# Fitting a helical minibinder to a Vibrio H-type lectin domain

The chemical problem at this site was how to grip a mostly polar surface. The target, an H-type lectin domain-containing protein from Vibrio, presented strands bearing acidic and basic side chains, a histidine and a phenylalanine, bordered by loops rich in serine and asparagine. Water already serves polar groups well, so a binder that covers them has to replace the hydrogen bonds it takes away.

Target sequence: MTQLIGKVSSSGTVEIGSGFQSEKHSNGLYKVFFDSGKFTSTPVVIATPDTSDFSSETYTVSVSLKNVSTSGFTLSIENLSGDTKEAAFNFVAYS

Starting minibinder, 90 residues: QNFARDLKEGQRLLDELQKLLDKHGMSGSVYSAESLKNLARKYKKYAEDFSAIAVDMRAFNRAVANRDPMASQFLLDMIASIRKLIAKLQ

A model of the two together, with the target as the first chain:
């Protein structure tokens, strides 16, 4: 069983964890790149937003995972209206 | 299945984008993720657009190197990002 745990900032930088890299693609869209050979089969990924740096306590966002593979995954963050929003996120990947 | 066709289209779109940058007086290359990130730093008006293409290009190149079957989807993502910027510059 192989596991990665990480936190990515709202700007797309790695804050916690190793064995992956991350980049912000565009507003509210991020890509996480697993180190080569880390997963030999597609992992299960669980991710949650971290809105600790939001100025409003009532602002709600959700995350969606896309294109999960042995190479990484794509994550989008949207508010309730469907607008893309920047936020940090935590994730766990395991297989 | 249509990977060769899509690869050819991606190359055509990068060539088109390079011509548009030249026409707009923007100095830099569109043919690598690194050069696209340099363009994103240099031209603030289009920074998000250049960055998106750079990140998609990195994802595609890594998937190819890793023989990841998602490479074809990442190529389509890159094509879409290039088309979006082309539309802004026309």
């Amino acid at each position: 069983m192989t596991q990665l745990i990480g936190k990515v900032s709202s700007s797309g930088t790695v804050e916690i964890g190793s064995g992956f890299q991350s980049e912000k693609h565009s507003n509210g869209l991020y890509k996480v790149f697993f180190d080569s050979g880390k997963f030999t089969s597609t992992p299960v990924v669980i991710a949650t937003p971290d809105t600790s740096d939001f100025s409003s306590e009532t602002y709600t966002v959700s995350v969606s995972l896309k294109n999960v593979s042995t190479s990484g995954f794509t994550l989008s963050i949207e508010n309730l209206s469907g607008d893309t929003k920047e936020a940090a996120f935590n994730f766990v990947a395991y297989s | 299945q249509n990977f060769a066709r899509d690869l050819k289209e991606g190359q055509r779109l990068l060539d088109e984008l390079q011509k548009l940058l030249d026409k707009h007086g923007m100095s830099g290359s569109v043919y690598s993720a690194e050069s696209l990130k340099n363009l994103a730093r240099k031209y603030k008006k289009y920074a998000e657009d250049f960055s998106a293409i750079a990140v998609d290009m990195r994802a595609f190149n890594r998937a190819v190197a890793n023989r990841d079957p998602m490479a074809s989807q990442f190529l389509l993502d890159m094509i879409a990002s290039i088309r979006k910027l082309i539309a802004k510059l026309q």

Each mutant carried one substitution in the binder and was compared with the template, meaning the best design up to that point. Nothing here was tested experimentally; both structures and outcomes were model predictions.

## Helix 3 along the target strands

When introduced into the starting binder, A to V at position 52 was predicted to impair binding. Binder A52, in helix 3, had rested against target H25 and hydrogen-bonded to it through the backbone. The valine mutant could not be placed reliably on the target, so its contacts were unknown. Backbone hydrogen bonds demand a close approach, which a branched side chain may have obstructed. The template kept its alanine.

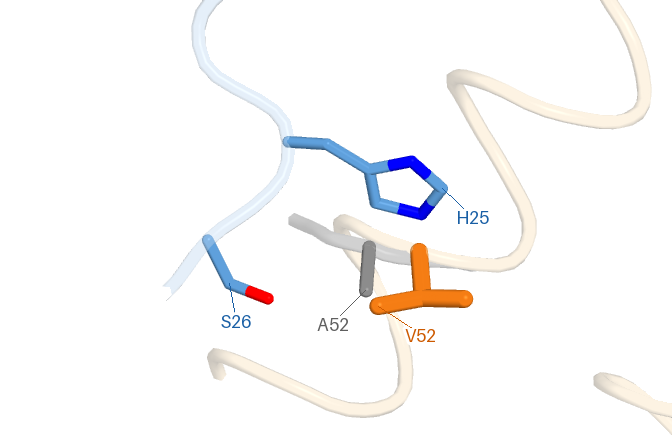
A to V at position 52, with the old side chain in gray, the new one in orange, and target H25 and S26 in blue. Throughout, dashed lines are the polar contacts of just the one model drawn; the text follows the consensus of the predictions, so the two can differ.

The computed effect of A to R at position 52 on affinity was detrimental. Again, no dependable arrangement replaced the close fit against target H25. Arginine and valine have little in common except being larger than alanine, so limited room was the simplest inference covering both. The substitution was dropped.

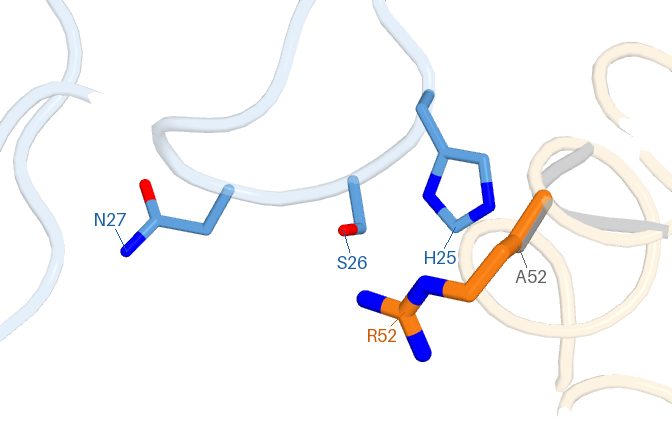
A to R at position 52, overlaid on the template's pose beside target H25, S26 and N27.

R to Y at position 62 registered as a rise in predicted affinity. Farther along helix 3, binder R62 had leaned on target F33 and hydrogen-bonded to the backbone of target F34. Tyrosine preserved both interactions, added a hydrogen bond to the backbone of target S36, and lay against target S71, which binder D68 now also pressed against. A rigid ring tipped with a hydroxyl plausibly suited this meeting of aromatic surface and exposed backbone. This mutant became the template.

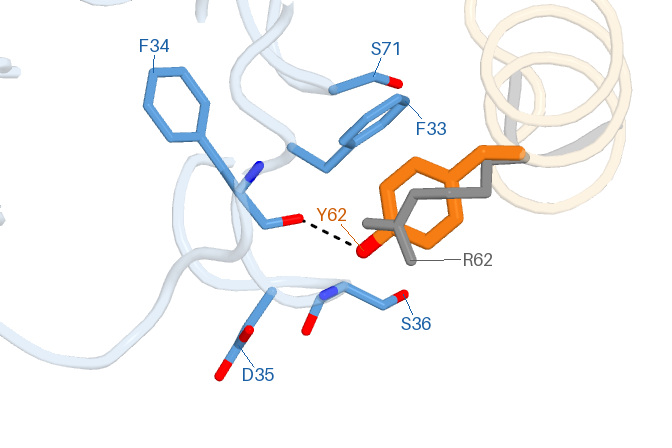
R to Y at position 62, with target F33, F34, D35, S36 and S71.

## The binder loop and the target serines

Compared with the template, the binder carrying D to N at position 68 showed a large loss of predicted affinity. Binder D68, in the loop between helices 3 and 4, had hydrogen-bonded to target S69 and to both the side chain and backbone of target S71. The mutant gave no trustworthy complex. Asparagine is nearly the same size but swaps an accepting oxygen for a donor group and loses the charge, suggesting that this site needed the carboxylate. D68 stayed.

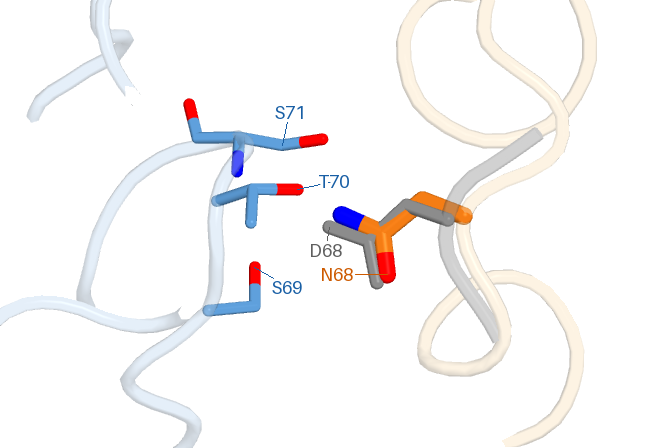
D to N at position 68, superimposed on the template's pose near target S69, T70 and S71.

After D to Y at position 68, modelled binding appeared sharply reduced. The hydrogen bonds to target S69 and S71 had no identifiable replacement, because the mutant's placement was uncertain. Bulk may have contributed, but loss of the compact, charged acceptor was the explanation that also fitted asparagine. The template was unchanged.

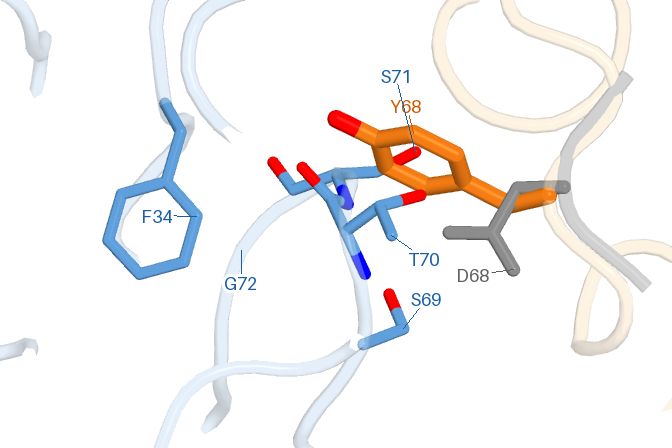
D to Y at position 68, overlaid on the template's pose with target F34 and S69 through G72.

## The middle turns of helix 3

The mutant with R to L at position 58 was predicted to bind far less tightly than the template. Binder R58 had formed a salt bridge with target E23 and a hydrogen bond with target Q21, while lying along target E23 and F33. No convincing binding mode emerged with leucine. It could offer hydrocarbon surface but neither polar interaction, which probably explained the loss. Arginine was retained.

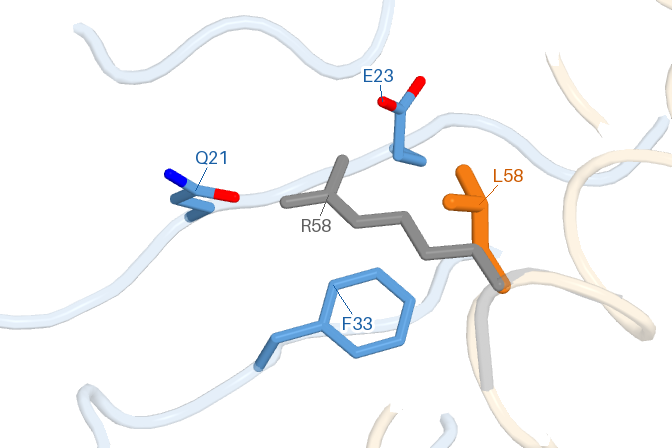
R to L at position 58, with target Q21, E23 and F33.

Introducing S to T at position 51 improved predicted binding. Both serine and threonine only grazed target K24 and H25, so the local contacts did not explain the gain. Elsewhere, binder N66 acquired a hydrogen bond to target S71, perhaps through a small shift in how the helix sat. T51 joined Y62 in the template.

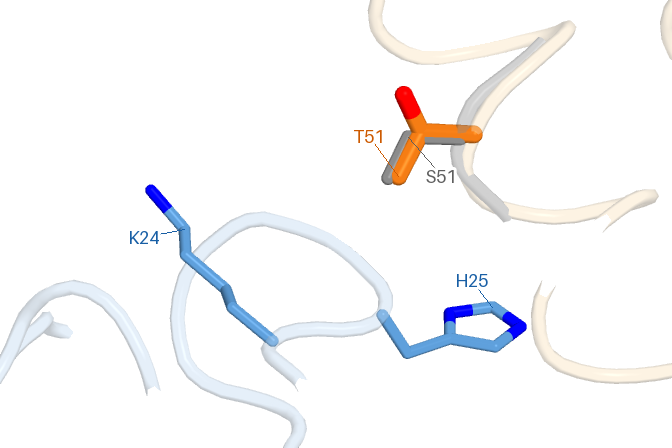
S to T at position 51, beside target K24 and H25.

The expected effect of D to N at position 56 on affinity was strongly detrimental. Binder D56 had hydrogen-bonded to target H25 in this template, and in the starting design it had also formed a salt bridge with target K31. The mutant had no well-defined position on the target. An amide can still form hydrogen bonds, so the result hinted that negative charge mattered beside the histidine and lysine. The substitution was discarded.

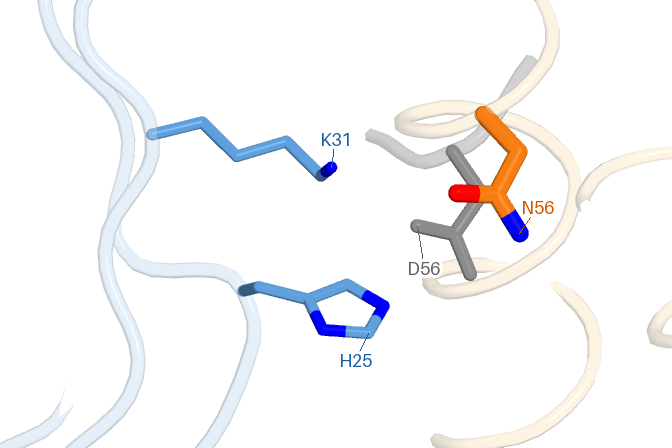
D to N at position 56, with target H25 and K31.

## The loop between helices 3 and 4

D to N at position 68, now made in the template containing T51, came back with predicted affinity far down. Binder D68 had still been engaging target S69 and S71, and asparagine again left the complex unresolved. The apparent need for a carboxylate therefore held in both backgrounds, and D68 remained.

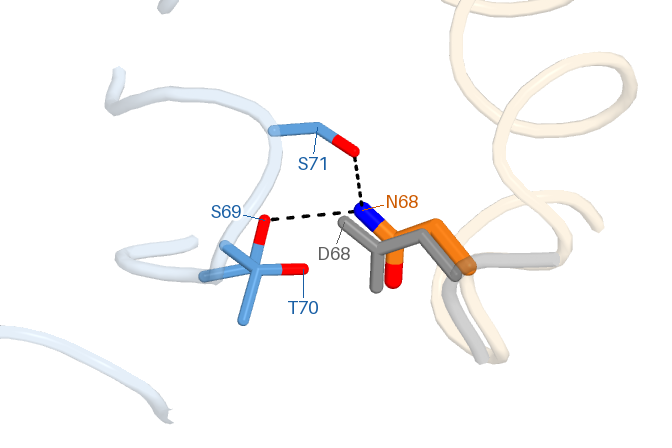
D to N at position 68, alongside target S69, T70 and S71.

## The strand face around target K31

Relative to the template, the binder carrying A to Q at position 59 showed essentially no change in computed affinity. Binder A59, in helix 3, had sat against target K31 and F33. Glutamine maintained that packing and added hydrogen bonds to target K31 and T74, while binder N66 lost its bond to target S71. That loss, or the cost of ordering and dehydrating a flexible amide, may have cancelled the benefit. The template kept A59.

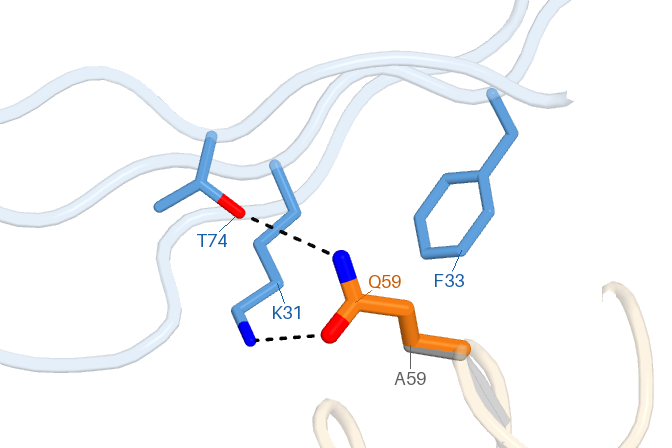
A to Q at position 59, with target K31, F33 and T74.

Following D to A at position 56, predicted binding looked much weaker. Alanine removed the group that had hydrogen-bonded to target H25, and no reliable complex was obtained. Since a similarly sized amide and a small methyl group both fared badly, the missing carboxylate was the likely common cause. D56 was kept.

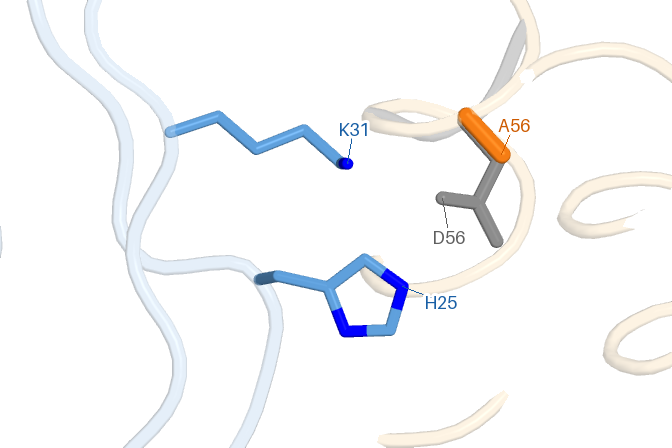
D to A at position 56, laid over the template's pose near target H25 and K31.

With V to R at position 55, the complex was expected to hold together far less tightly than the template's. Binder V55 had nestled among target E23, H25 and K31, whose side chains offer carbon surface as well as polar groups. Arginine might have paired with target E23, but the mutant could not be positioned with any certainty. Crowding or repulsion from target K31 were plausible reasons. Valine stayed.

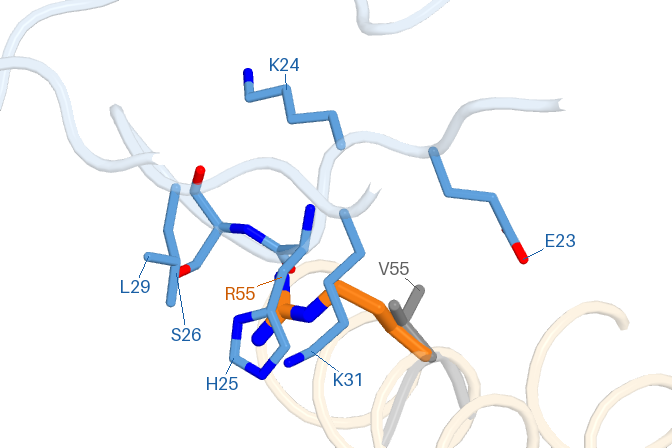
V to R at position 55, superimposed on the template's pose among target E23, K24, H25, S26, L29 and K31.

When placed in this binder, R to D at position 58 severely impaired modelled binding. Aspartate still touched target E23, but put a negative charge next to it where arginine had supplied a salt bridge. The contacts with target Q21 and F33 disappeared, as did the bond from binder N66 to target S71. Repulsion probably compounded the loss of arginine's interactions, and the mutant was set aside.

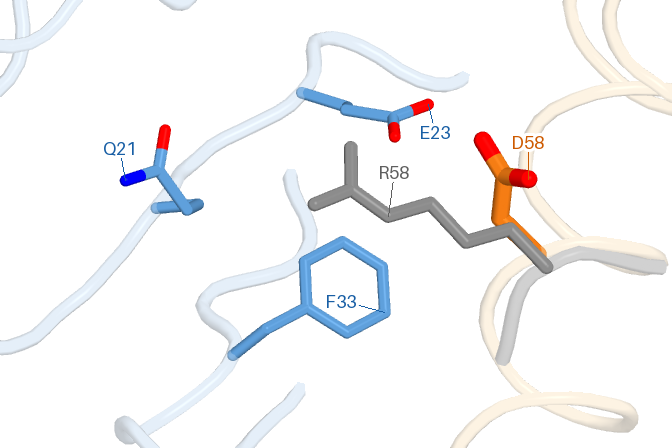
R to D at position 58, beside target Q21, E23 and F33.

## Helix 4 near target N67

The predicted effect of F to Q at position 74 on affinity was beneficial. Binder F74, in helix 4, had rested on target N67, whereas glutamine hydrogen-bonded to target K31. Binder Q73 now lay against target N67, and binder D77 gained a salt bridge with target K31. An amide probably suited these polar surroundings better than a phenyl ring, although its own bond could not be separated from the neighbouring gains. Q74 was carried forward with T51 and Y62.

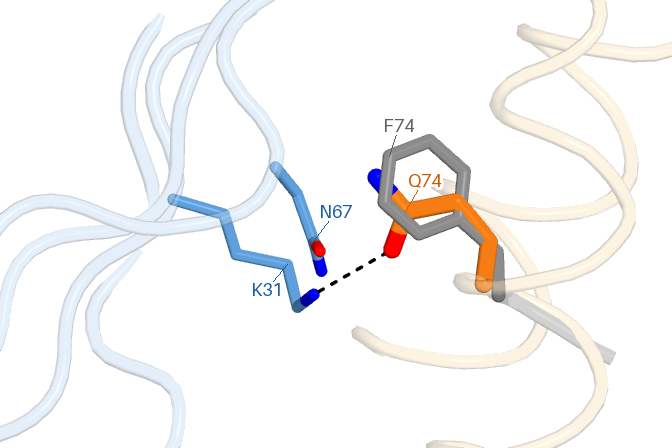
F to Q at position 74, with target K31 and N67.

## Helix 3 around target F33

R to A at position 58 registered as a steep fall in computed affinity. Alanine only brushed target F33 and made none of arginine's contacts with target Q21 or E23. As with leucine, a large loss occurred without any added negative charge, pointing to arginine's reach and polar tip as what all three replacements lacked. The template retained R58.

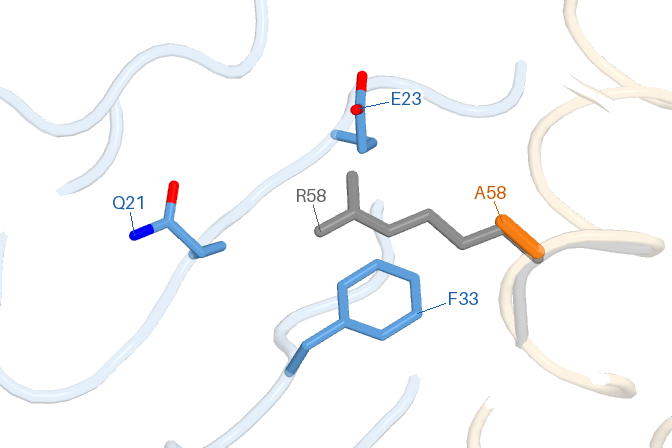
R to A at position 58, near target Q21, E23 and F33.

Against the template, the binder carrying Y to R at position 62 showed a large loss of predicted affinity. The restored arginine still contacted target F33 and hydrogen-bonded to the backbone of target F34, and it added a bond to the backbone of target S71. However, tyrosine's packing against target S71 and its bond to the target S36 backbone were gone, and binder N66 also lost its bond to target S36. The reversal supported the earlier inference that the ring and hydroxyl fitted this junction. Y62 stayed.

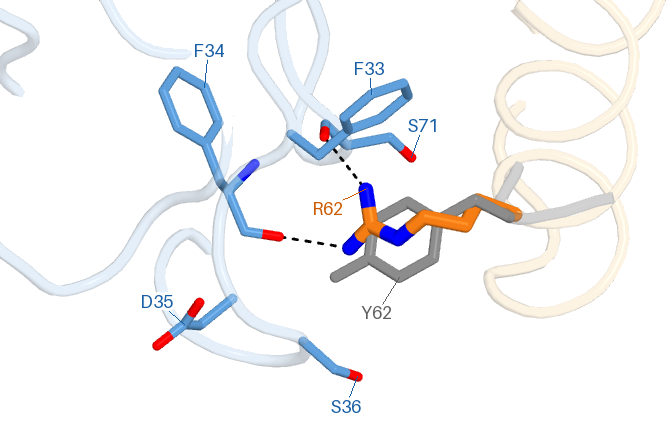
Y to R at position 62, with target F33, F34, D35, S36 and S71.

## The interface as a whole

The best design combined S to T at position 51, R to Y at position 62 and F to Q at position 74. It was predicted to bind far better than the starting design, and its interface was modelled with confidence.

Final sequence: QNFARDLKEGQRLLDELQKLLDKHGMSGSVYSAESLKNLARKYKKYAEDFTAIAVDMRAFNYAVANRDPMASQQLLDMIASIRKLIAKLQ

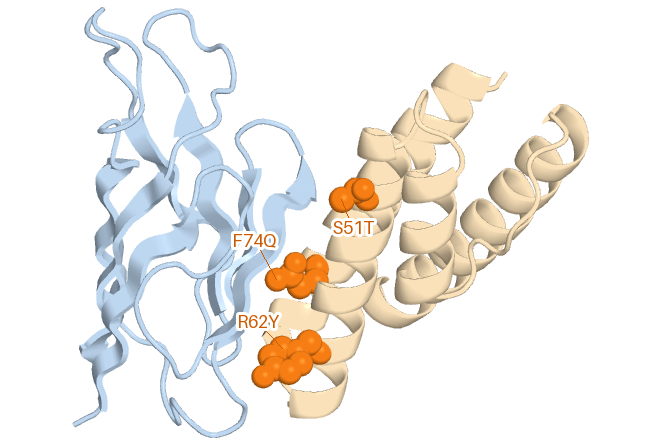
The whole final complex, with the target in pale blue, the binder in pale orange, and side chains that differ from the start as orange spheres.

The predictions favored a binder that matched the target's polar groups closely: arginine at position 58 for target E23 and Q21, aspartate at 56 for target H25 and K31, and aspartate at 68 for target S69 and S71. Between these, they favored compact side chains where helix 3 approached the strands, with alanine at 52 and valine at 55. Tyrosine was preferred at 62, linking target F33 to the adjoining loops, and glutamine at 74, facing target K31. Threonine was preferred at 51 for unclear reasons, while position 59 accepted alanine or glutamine.

Binder K37, E48, N66, M70, Q73 and D77 also contacted the target, but were never substituted, so their importance remained unknown. The predictions argued against enlarging position 52, putting arginine at 55 or 62, and removing the charge at 56, 58 or 68, even through a substitution as modest as aspartate to asparagine.